# Editing a minibinder against bacterial single-stranded DNA-binding protein

The starting design is a 71-residue minibinder of helices, strands and loops, with no reliably modelled position on its target, a bacterial single-stranded DNA-binding protein.

Target: MEDCYNHVELCGGVLTAPEPSHTNHGESFYRFLLSVPRLSGLNDELPVLVRESLLPADLSPGDTVTLLGQLRSFNNRSGIGQRLVLSVFARSLVKSPGAEIKNHIRLCGAVCKPPVLRSTPLGREICDLLLAVNRRCGRSDYLPVICWGLLARQAAELTTGDSFCAEGRVQSRVYLKVVDGETQQRTAYEVSVMHMANREDFPPE

Starting design: MKRLEELKKKATIVTDYEEQDAIAQNAVEFDYFSEYDEEEGLYYYFLAVKDKDGNYYLYAMPSSEKDLFVR

Computed backbone of the complex, before any changes:
């Protein structure tokens, strides 16, 4: 836990115009969706939260931006929507026309509950993890993590309290849910692991 | 979908799932995705990998079933 790590780098297109989100300790925060293409051409539509002071002037849909930050979670107590809500918290956000697409996260944290190993109909194994990643301020982020294939089998051997470090991508997944007899489209967010890693391999924060 | 067409042109086709899964362990980028072929009535499920040398590898598997975990 003390060697937690949370570093996100994204480069993609602004999908929605930034809008006011909330105020905290006198600072205004804005939110928008960032679209980052996958190899398939599908897009991850990732929610970004940024301080007004860091928001580039006249940021508009279609602008290319580069973001450095953290993947954060909070518990949605409204009773509406998903209970665990993820957002990319920007610590740096700049317009970067012509920059290459980027989606990279480095994480280290502790396994919060027993890993869940499952197979898809296509015979691919998936291991679901939930990581607790501590911030320097003492708060924790609870981040869904997915391992695939051989990594899934390795991850399934972890137990609660084990340290887990990985590099991967932040992704969105659209799914359908029936609420009060009506089908609704929902989006889940997760970290898709490319490599397991050791904490000593990550750059100093 | 232009990015997918480019991927299909430049990728090495891998026909063994376990081989593709092993290649994926050293990936700098990977993607699980599908296409539906209306003429065949089949889903084609892909595992695409880009390695650290910039090489692309693509595995495909047809199925009549929709996998809710692949988009």
């Amino acid at each position: 836990m003390e060697d937690c790590y949370n570093h996100v780098e994204l480069c993609g297109g602004v999908l929605t115009a930034p809008e006011p989100s909330h105020t905290n300790h006198g600072e205004s925060f804005y939110r928008f969706l960032l679209s980052v293409p996958r190899l398939s051409g599908l897009n991850d539509e990732l929610p970004v939260l940024v301080r007004e002071s860091l928001l580039p002037a006249d940021l508009s849909p279609g602008d290319t931006v580069t973001l450095l930050g953290q993947l954060r979670s909070f518990n949605n107590r409204s009773g509406i929507g998903q209970r665990l809500v993820l957002s990319v918290f920007a610590r740096s956000l700049v317009k970067s026309p012509g920059a290459e697409i980027k989606n990279h996260i480095r994480l280290c944290g502790a396994v919060c509950k027993p890993p869940v190993l499952r197979s898809t109909p296509l015979g691919r194994e998936i291991c679901d993890l939930l990581l607790a990643v501590n911030r320097r301020c003492g708060r924790s982020d609870y981040l869904p993590v997915i391992c695939w294939g051989l990594l899934a089998r390795q991850a399934a051997e972890l137990t609660t309290g084990d340290s887990f470090c990985a590099e991967g991508r932040v992704q969105s997944r659209v799914y359908l849910k029936v609420v009060d007899g009506e089908t609704q489209q929902r989006t889940a967010y997760e970290v898709s692991v490319m490599h397991m890693a050791n904490r000593e391999d990550f750059p100093p924060e | 979908m232009k990015r997918l067409e480019e991927l299909k042109k430049k990728a090495t086709i891998v026909t063994d799932y376990e081989e593709q899964d092993a290649i994926a362990q050293n990936a700098v980028e990977f993607d699980y995705f599908s296409e539906y072929d209306e003429e065949e009535g089949l889903y084609y499920y892909f595992l695409a990998v880009k390695d650290k040398d910039g090489n692309y590898y693509l595995y495909a598997m047809p199925s009549s079933e929709k996998d809710l975990f692949v988009r």

Every structure, gain, loss and tie here is a computed estimate, not a measurement. Each mutant is built from and compared with the reference, the best design so far, and its edits carry forward only if it becomes the new reference.

## The binder's strands, second helix and loops

Binder S63, in strand 3, and F69, in the tail loop, have no established contacts. Do S to R at position 63 and F to M at position 69 leave the target more firmly bound in the model?

Result: No, about as firmly, by prediction. Neither new side chain keeps a lasting hold on the target, which may explain the tie.

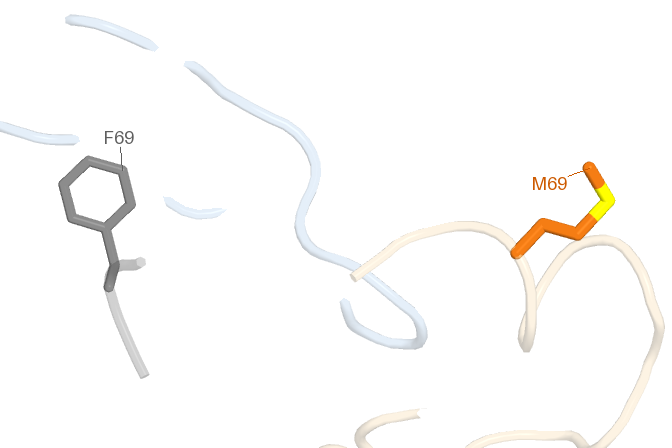
F to M at position 69, old side chain gray and new orange, with no target residue (otherwise blue) near enough to draw. In every panel, a dashed line is a polar contact in that particular model; some don't hold up in repeat predictions, and the text doesn't count them.

Binder D21, in helix 2, and Y32, in strand 1, also lack defined partners. How would you rate D to I at position 21 with Y to F at position 32: helps, hurts or neutral?

Result: Predicted to be neutral. Binder F32 rests on target W148 while I21 finds no stable partner. That aromatic contact is apparently not enough.

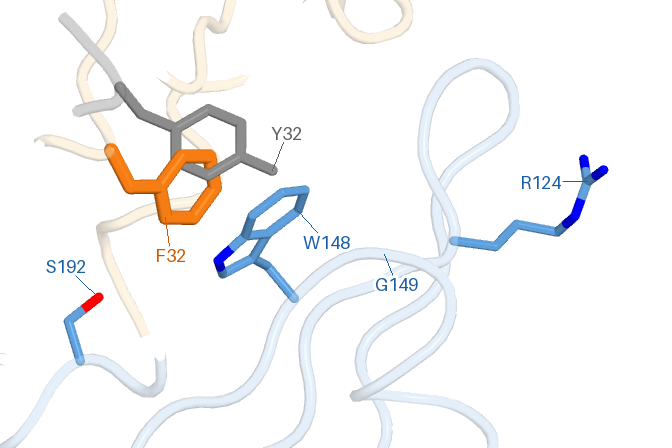
Y to F at position 32, with target R124, W148, G149 and S192.

Binder F30, in strand 1, is likewise unplaced. Do D to M at position 21 and F to K at position 30 make the modelled binder stickier?

Result: No, it is predicted to be less sticky. No dependable pose emerges, so contacts cannot explain the drop.

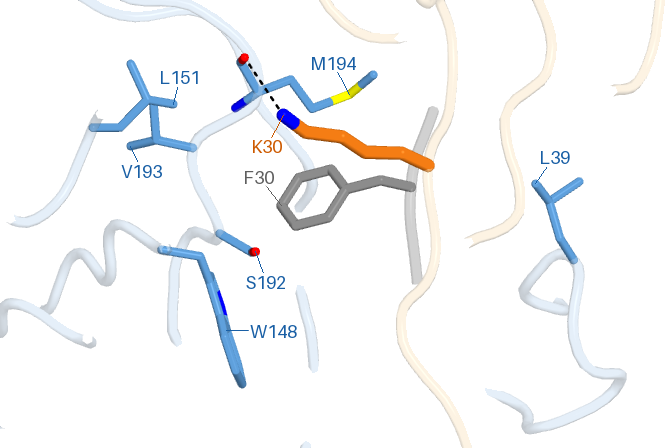
F to K at position 30, with target L39, W148, L151 and M194.

Binder A27, in a loop, and Y56, in strand 3, have no assigned contacts either. What's the verdict on A to S at position 27 with Y to E at position 56?

Result: Favourable: predicted binding improves greatly, and this mutant becomes the reference. The binder now settles into place, with S27 making a backbone hydrogen bond to target H195 and E56 grazing target L39. These modest contacts hardly explain so large a gain, and neither edit can be credited alone.

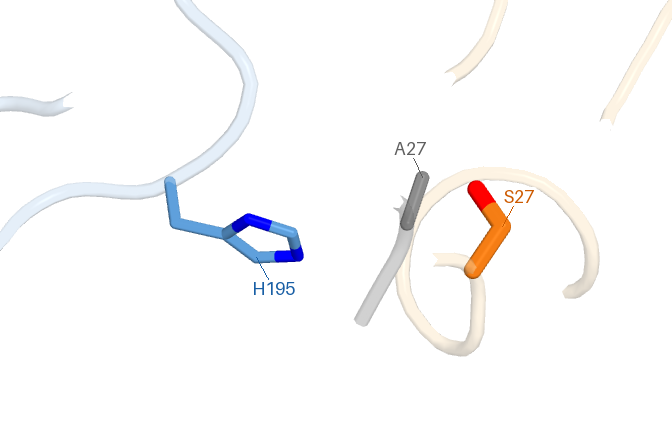
A to S at position 27, with target H195.

## Around target R124 and W148

Binder Y32 now lies against target R124 and W148. Suppose I am considering ordering the mutant with Y to F at position 32: is it expected to bind better or worse than the reference?

Result: Worse; predicted binding drops. The ring keeps both partners and binder D21 gains a salt bridge to target R124, but the tail loses packing on target S119, E125 and I126. The tyrosine hydroxyl may matter indirectly once the binder has a settled pose.

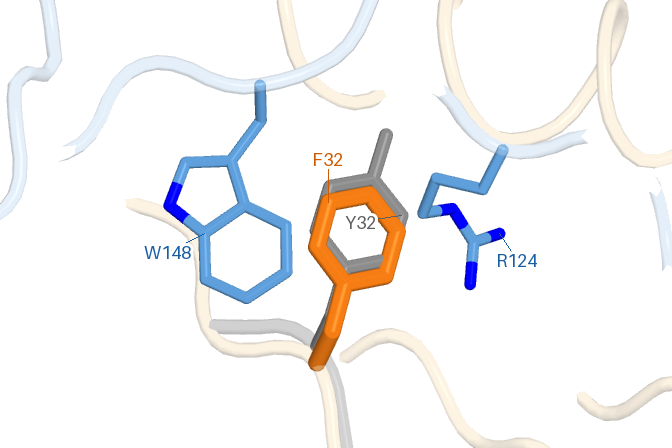
Y to F at position 32, with target R124 and W148.

Binder Y17, in helix 2, leans on target L122 and R124. I'm curious: does Y to D at position 17 give a firmer predicted hold?

Result: No, the modelled hold is less firm. Binder D17 touches only target G123 and, despite new polar contacts elsewhere, binder E65 and D67 each lose an interaction with target L122. A short, charged side chain probably cannot cover that leucine as a ring does.

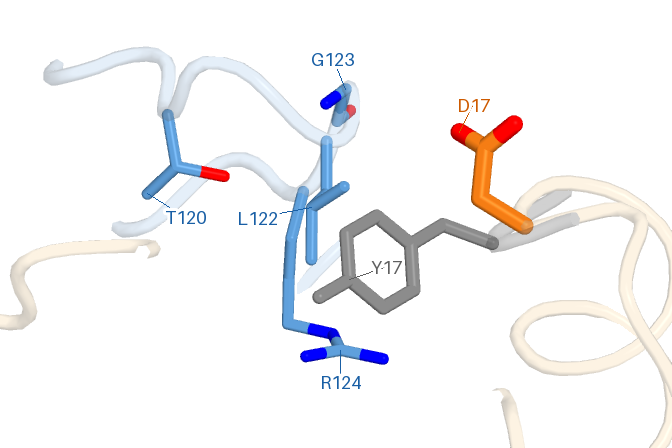
Y to D at position 17, with target T120, L122, G123 and R124.

## The target loops at L39 and L122

Binder D31, in strand 1, forms salt bridges with target R38 and R169 and hydrogen bonds with target S40, including its backbone. Does D to Y at position 31 rate as helpful, harmful or neutral?

Result: Very harmful to predicted binding. Binder Y31 lies against target R38, L39 and R169, but those polar bonds vanish and the pose moves. The site seems to need a compact carboxylate that both accepts hydrogen bonds and offsets arginine charge.

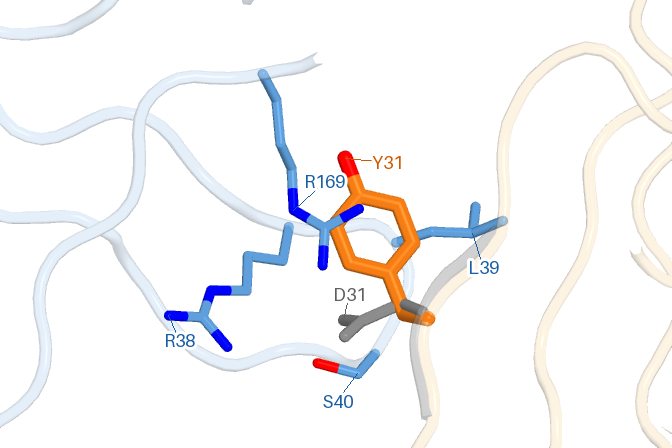
D to Y at position 31, with target R38, L39, S40 and R169.

Binder E29, in strand 1, touches target L39, while loop residue D67 nestles against target T120 and L122, hydrogen bonding to the former and to the latter's backbone. Do E to V at position 29 and D to W at position 67 increase predicted stickiness?

Result: No, computed stickiness falls sharply, and the binder's placement becomes uncertain. Tryptophan cannot accept hydrogen bonds as aspartate does, though either edit could be responsible.

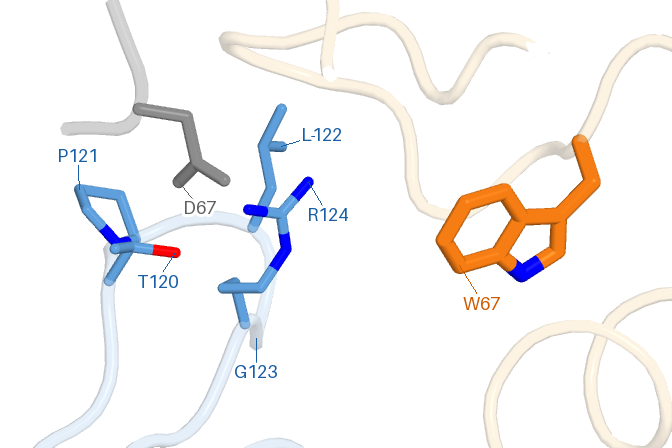
D to W at position 67, overlaid on the reference pose beside target T120 through R124.

Binder Y17 covers target L122 and R124, and K50, in strand 2, meets target L39. What's the verdict on Y to D at position 17 with K to Y at position 50?

Result: Unfavourable, with much weaker predicted binding and no trustworthy pose. The position 17 edit hurts less alone, suggesting that tyrosine at 50 adds to the damage.

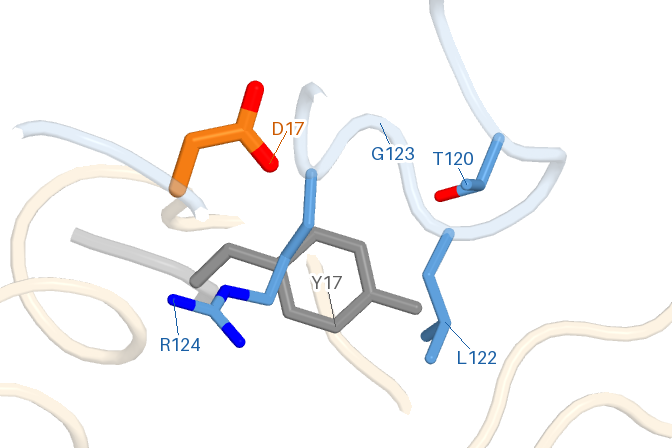
Y to D at position 17, with target T120, L122, G123 and R124.

## The binder's tail, first strand and second helix

Binder D31 bonds to target R38, S40 and R169. Binder R71 pairs with target E190 and lies on target I126 and R173, close to the like charges of target R118 and R173. If I order D to Q at position 31 with R to D at position 71, should I expect better or worse binding?

Result: Far worse; predicted binding drops and no clear pose remains. Both edits remove a charge used in salt bridges, a plausible cause, although their shares are unknown.

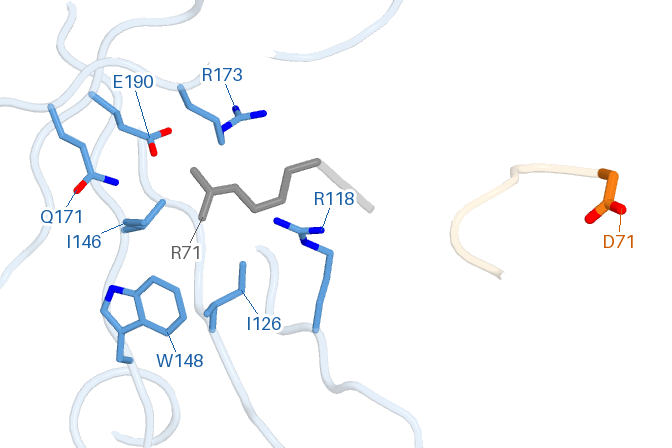
R to D at position 71, overlaid on the reference pose beside target R118, I126, R173 and E190.

Binder F30 sits on target W148 and M194 and makes a backbone hydrogen bond to target R169, while binder D67 grips target T120 and L122. Do F to K at position 30 and D to Y at position 67 leave the target more firmly held in the model?

Result: No, far less firmly, by prediction. Binder K30 keeps only target M194, and Y67 spreads over target T120, P121 and L122 without hydrogen bonds. Salt bridges appear elsewhere, but binder D31 loses its bridge to target R169. Lost aromatic packing and lost hydrogen bonds may both contribute.

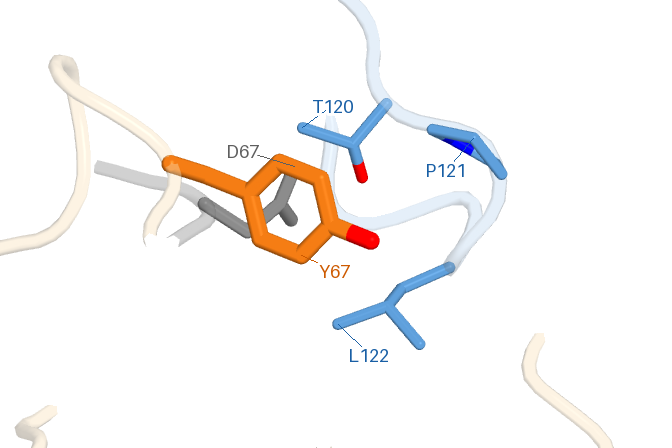
D to Y at position 67, with target T120, P121 and L122.

Binder Q20, in helix 2, only brushes target R124, and E29 rests on target L39. How do you rate Q to D at position 20 with E to L at position 29: helps, hurts or neutral?

Result: Predicted to hurt badly. The mutant cannot be placed with confidence, leaving no contacts to show which edit is at fault.

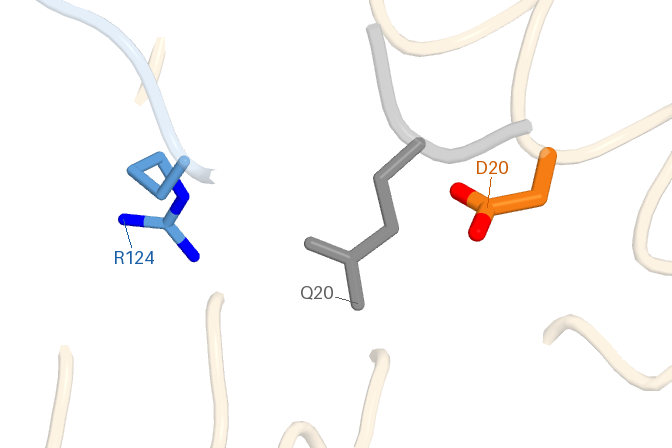
Q to D at position 20, overlaid on the reference pose beside target R124.

Binder Q20 skims target R124, and V70, in the tail, has a backbone hydrogen bond with target R118. Do Q to D at position 20 and V to E at position 70 make the modelled binder stickier?

Result: No, it is predicted to be far less sticky. Binder E70 keeps that bond and adds a salt bridge to target R173, but the binder shifts, losing backbone hydrogen bonds to target H195 and R169. Both mutants carrying D20 fare badly, which casts suspicion on it without isolating it.

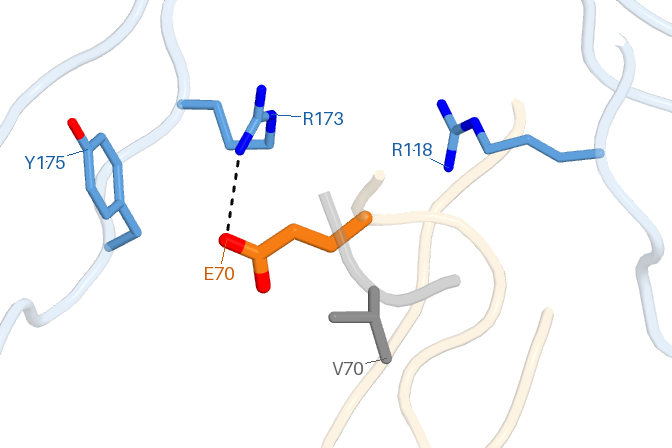
V to E at position 70, with target R118, R173 and Y175.

Binder R71 reaches target E190 and I126 despite the neighbouring target arginines. Before ordering R to L at position 71, should I expect better or worse binding than the reference?

Result: Worse; computed binding drops. Binder L71 finds no lasting partner, and V70 loses its backbone bond to target R118. Arginine's reach and salt bridge seem to outweigh any repulsion, helping pin the tail.

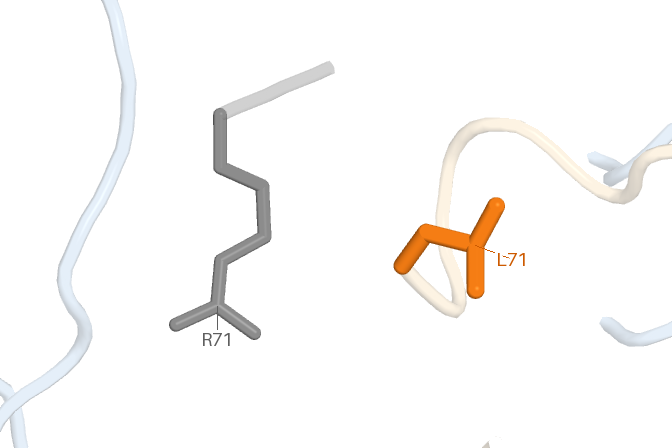
R to L at position 71, with no target residue near enough to draw.

## Around target T120, I126 and R169

Binder E29 contacts target L39, and D67 hydrogen bonds to target T120 and L122. What's the verdict on E to W at position 29 with D to M at position 67?

Result: Unfavourable, with far weaker predicted binding and an unresolved pose. Trading two acids for hydrophobic residues probably suits this arginine-rich surface poorly, though the edits cannot be separated.

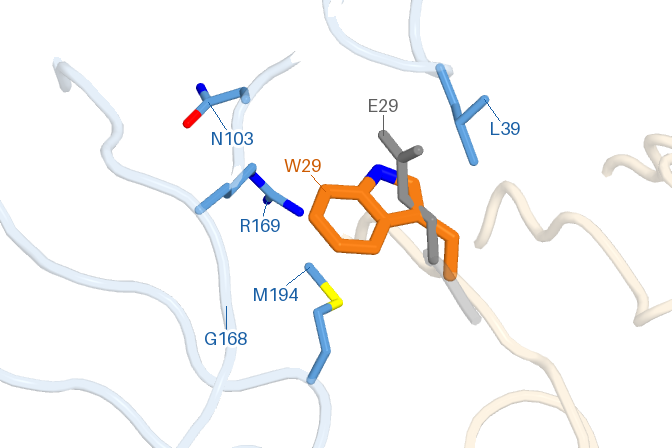
E to W at position 29, with target L39, R169 and M194.

Binder F69 presses against target S119, T120, R124, E125, I126 and W148. In your view, does F to L at position 69 leave the target more firmly bound in the model?

Result: Yes, more firmly by prediction, and this mutant becomes the reference. Binder L69 touches just target T120 and I126. The contacts alone do not explain the gain; perhaps the smaller hydrophobic side chain fits with less crowding.

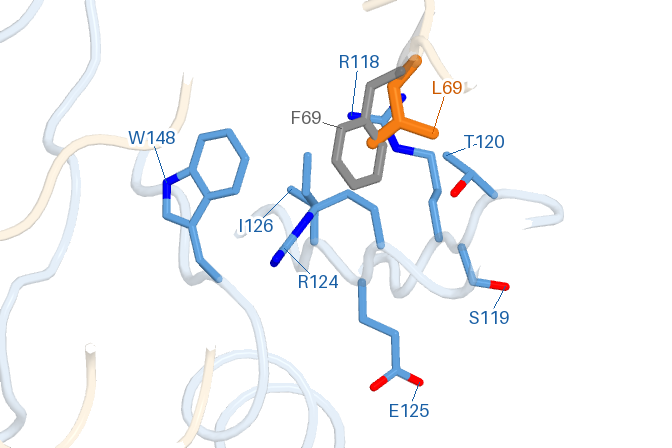
F to L at position 69, with target S119, T120, R124, E125, I126 and W148.

In this reference, binder E29 lies along target L39 and R169 and forms a salt bridge with the arginine. Does E to A at position 29 help, hurt or make no difference?

Result: It hurts predicted binding. Binder A29 scarcely reaches target L39 and M194, and V70 loses its backbone bond to target R118. Glutamate's length and charge probably both count, consistent with the losses when valine, leucine or tryptophan replaces it alongside another edit.

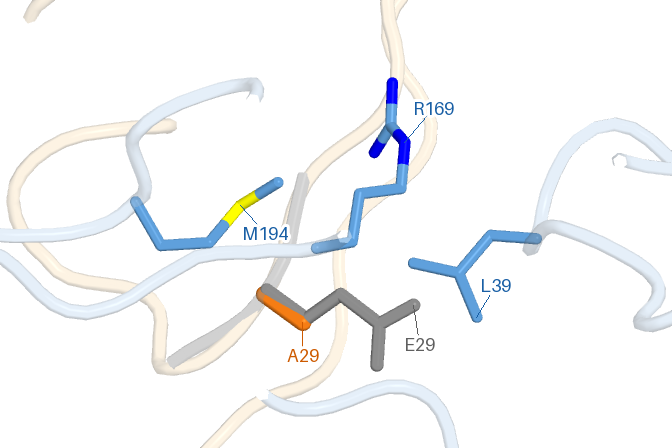
E to A at position 29, with target L39, R169 and M194.

Binder F30 still rests on target W148 and M194, and D67 still bonds to target T120 and L122. Do F to L at position 30 and D to W at position 67 make the modelled binder stickier?

Result: No, it is predicted to be much less sticky, with no settled pose. Every replacement of D67 accompanies a large loss, suggesting its hydrogen bonds matter, but each comes with a second edit.

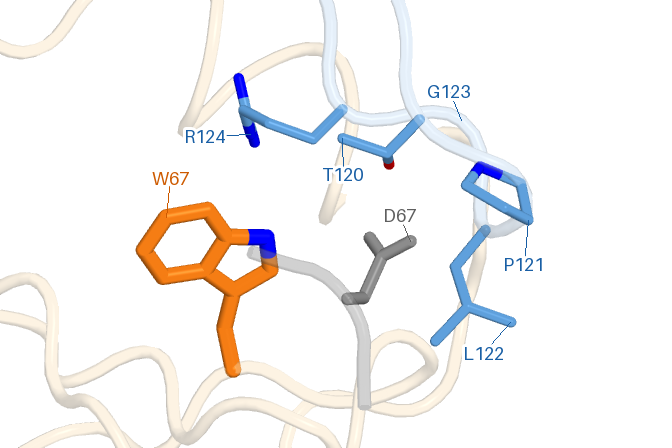
D to W at position 67, overlaid on the reference pose beside target T120 through R124.

## The whole interface

The best design carries A to S at position 27, Y to E at position 56 and F to L at position 69. It has a confidently modelled interface and is predicted to bind far better than the start.

Final design: MKRLEELKKKATIVTDYEEQDAIAQNSVEFDYFSEYDEEEGLYYYFLAVKDKDGNEYLYAMPSSEKDLLVR

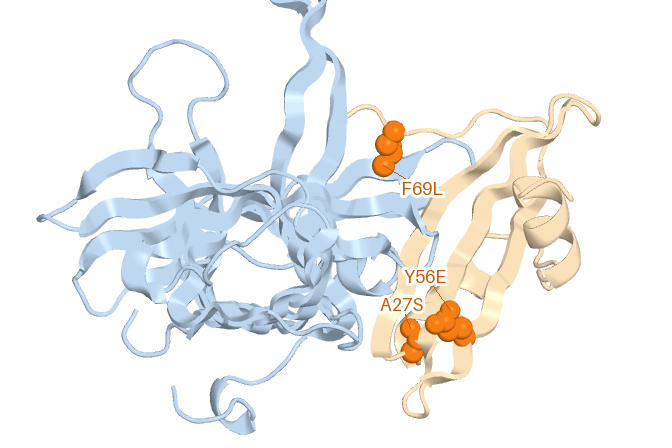
The final complex, target pale blue and binder pale orange, with side chains that differ from the start as orange spheres.

The predictions favour a binder that meets this target's arginines and loop backbones with well-placed acids: glutamate at 29 for target R169, aspartate at 31 for the target's L39 and S40 loop and, on less direct evidence, aspartate at 67 for target T120 and L122. Binder E18 and D21 add salt bridges to target R153 and R124.

They also favour aromatic rings over the target's hydrophobic patches: tyrosine at 17 on target L122, tyrosine at 32 on target R124 and W148, and probably phenylalanine at 30 on target W148 and M194. The tail does best with leucine at 69 against target I126 and arginine at 71 paired with target E190. Binder S27 and E56 are best kept together, since their contributions are unresolved.

The predictions disfavour replacing the interface acids with hydrophobic side chains, stripping the hydroxyl from binder Y32, and adding acids indiscriminately, as in the mutants with aspartate at 17 or 20. Extra contacts do not guarantee a predicted gain, especially when they displace the existing hydrogen bonds.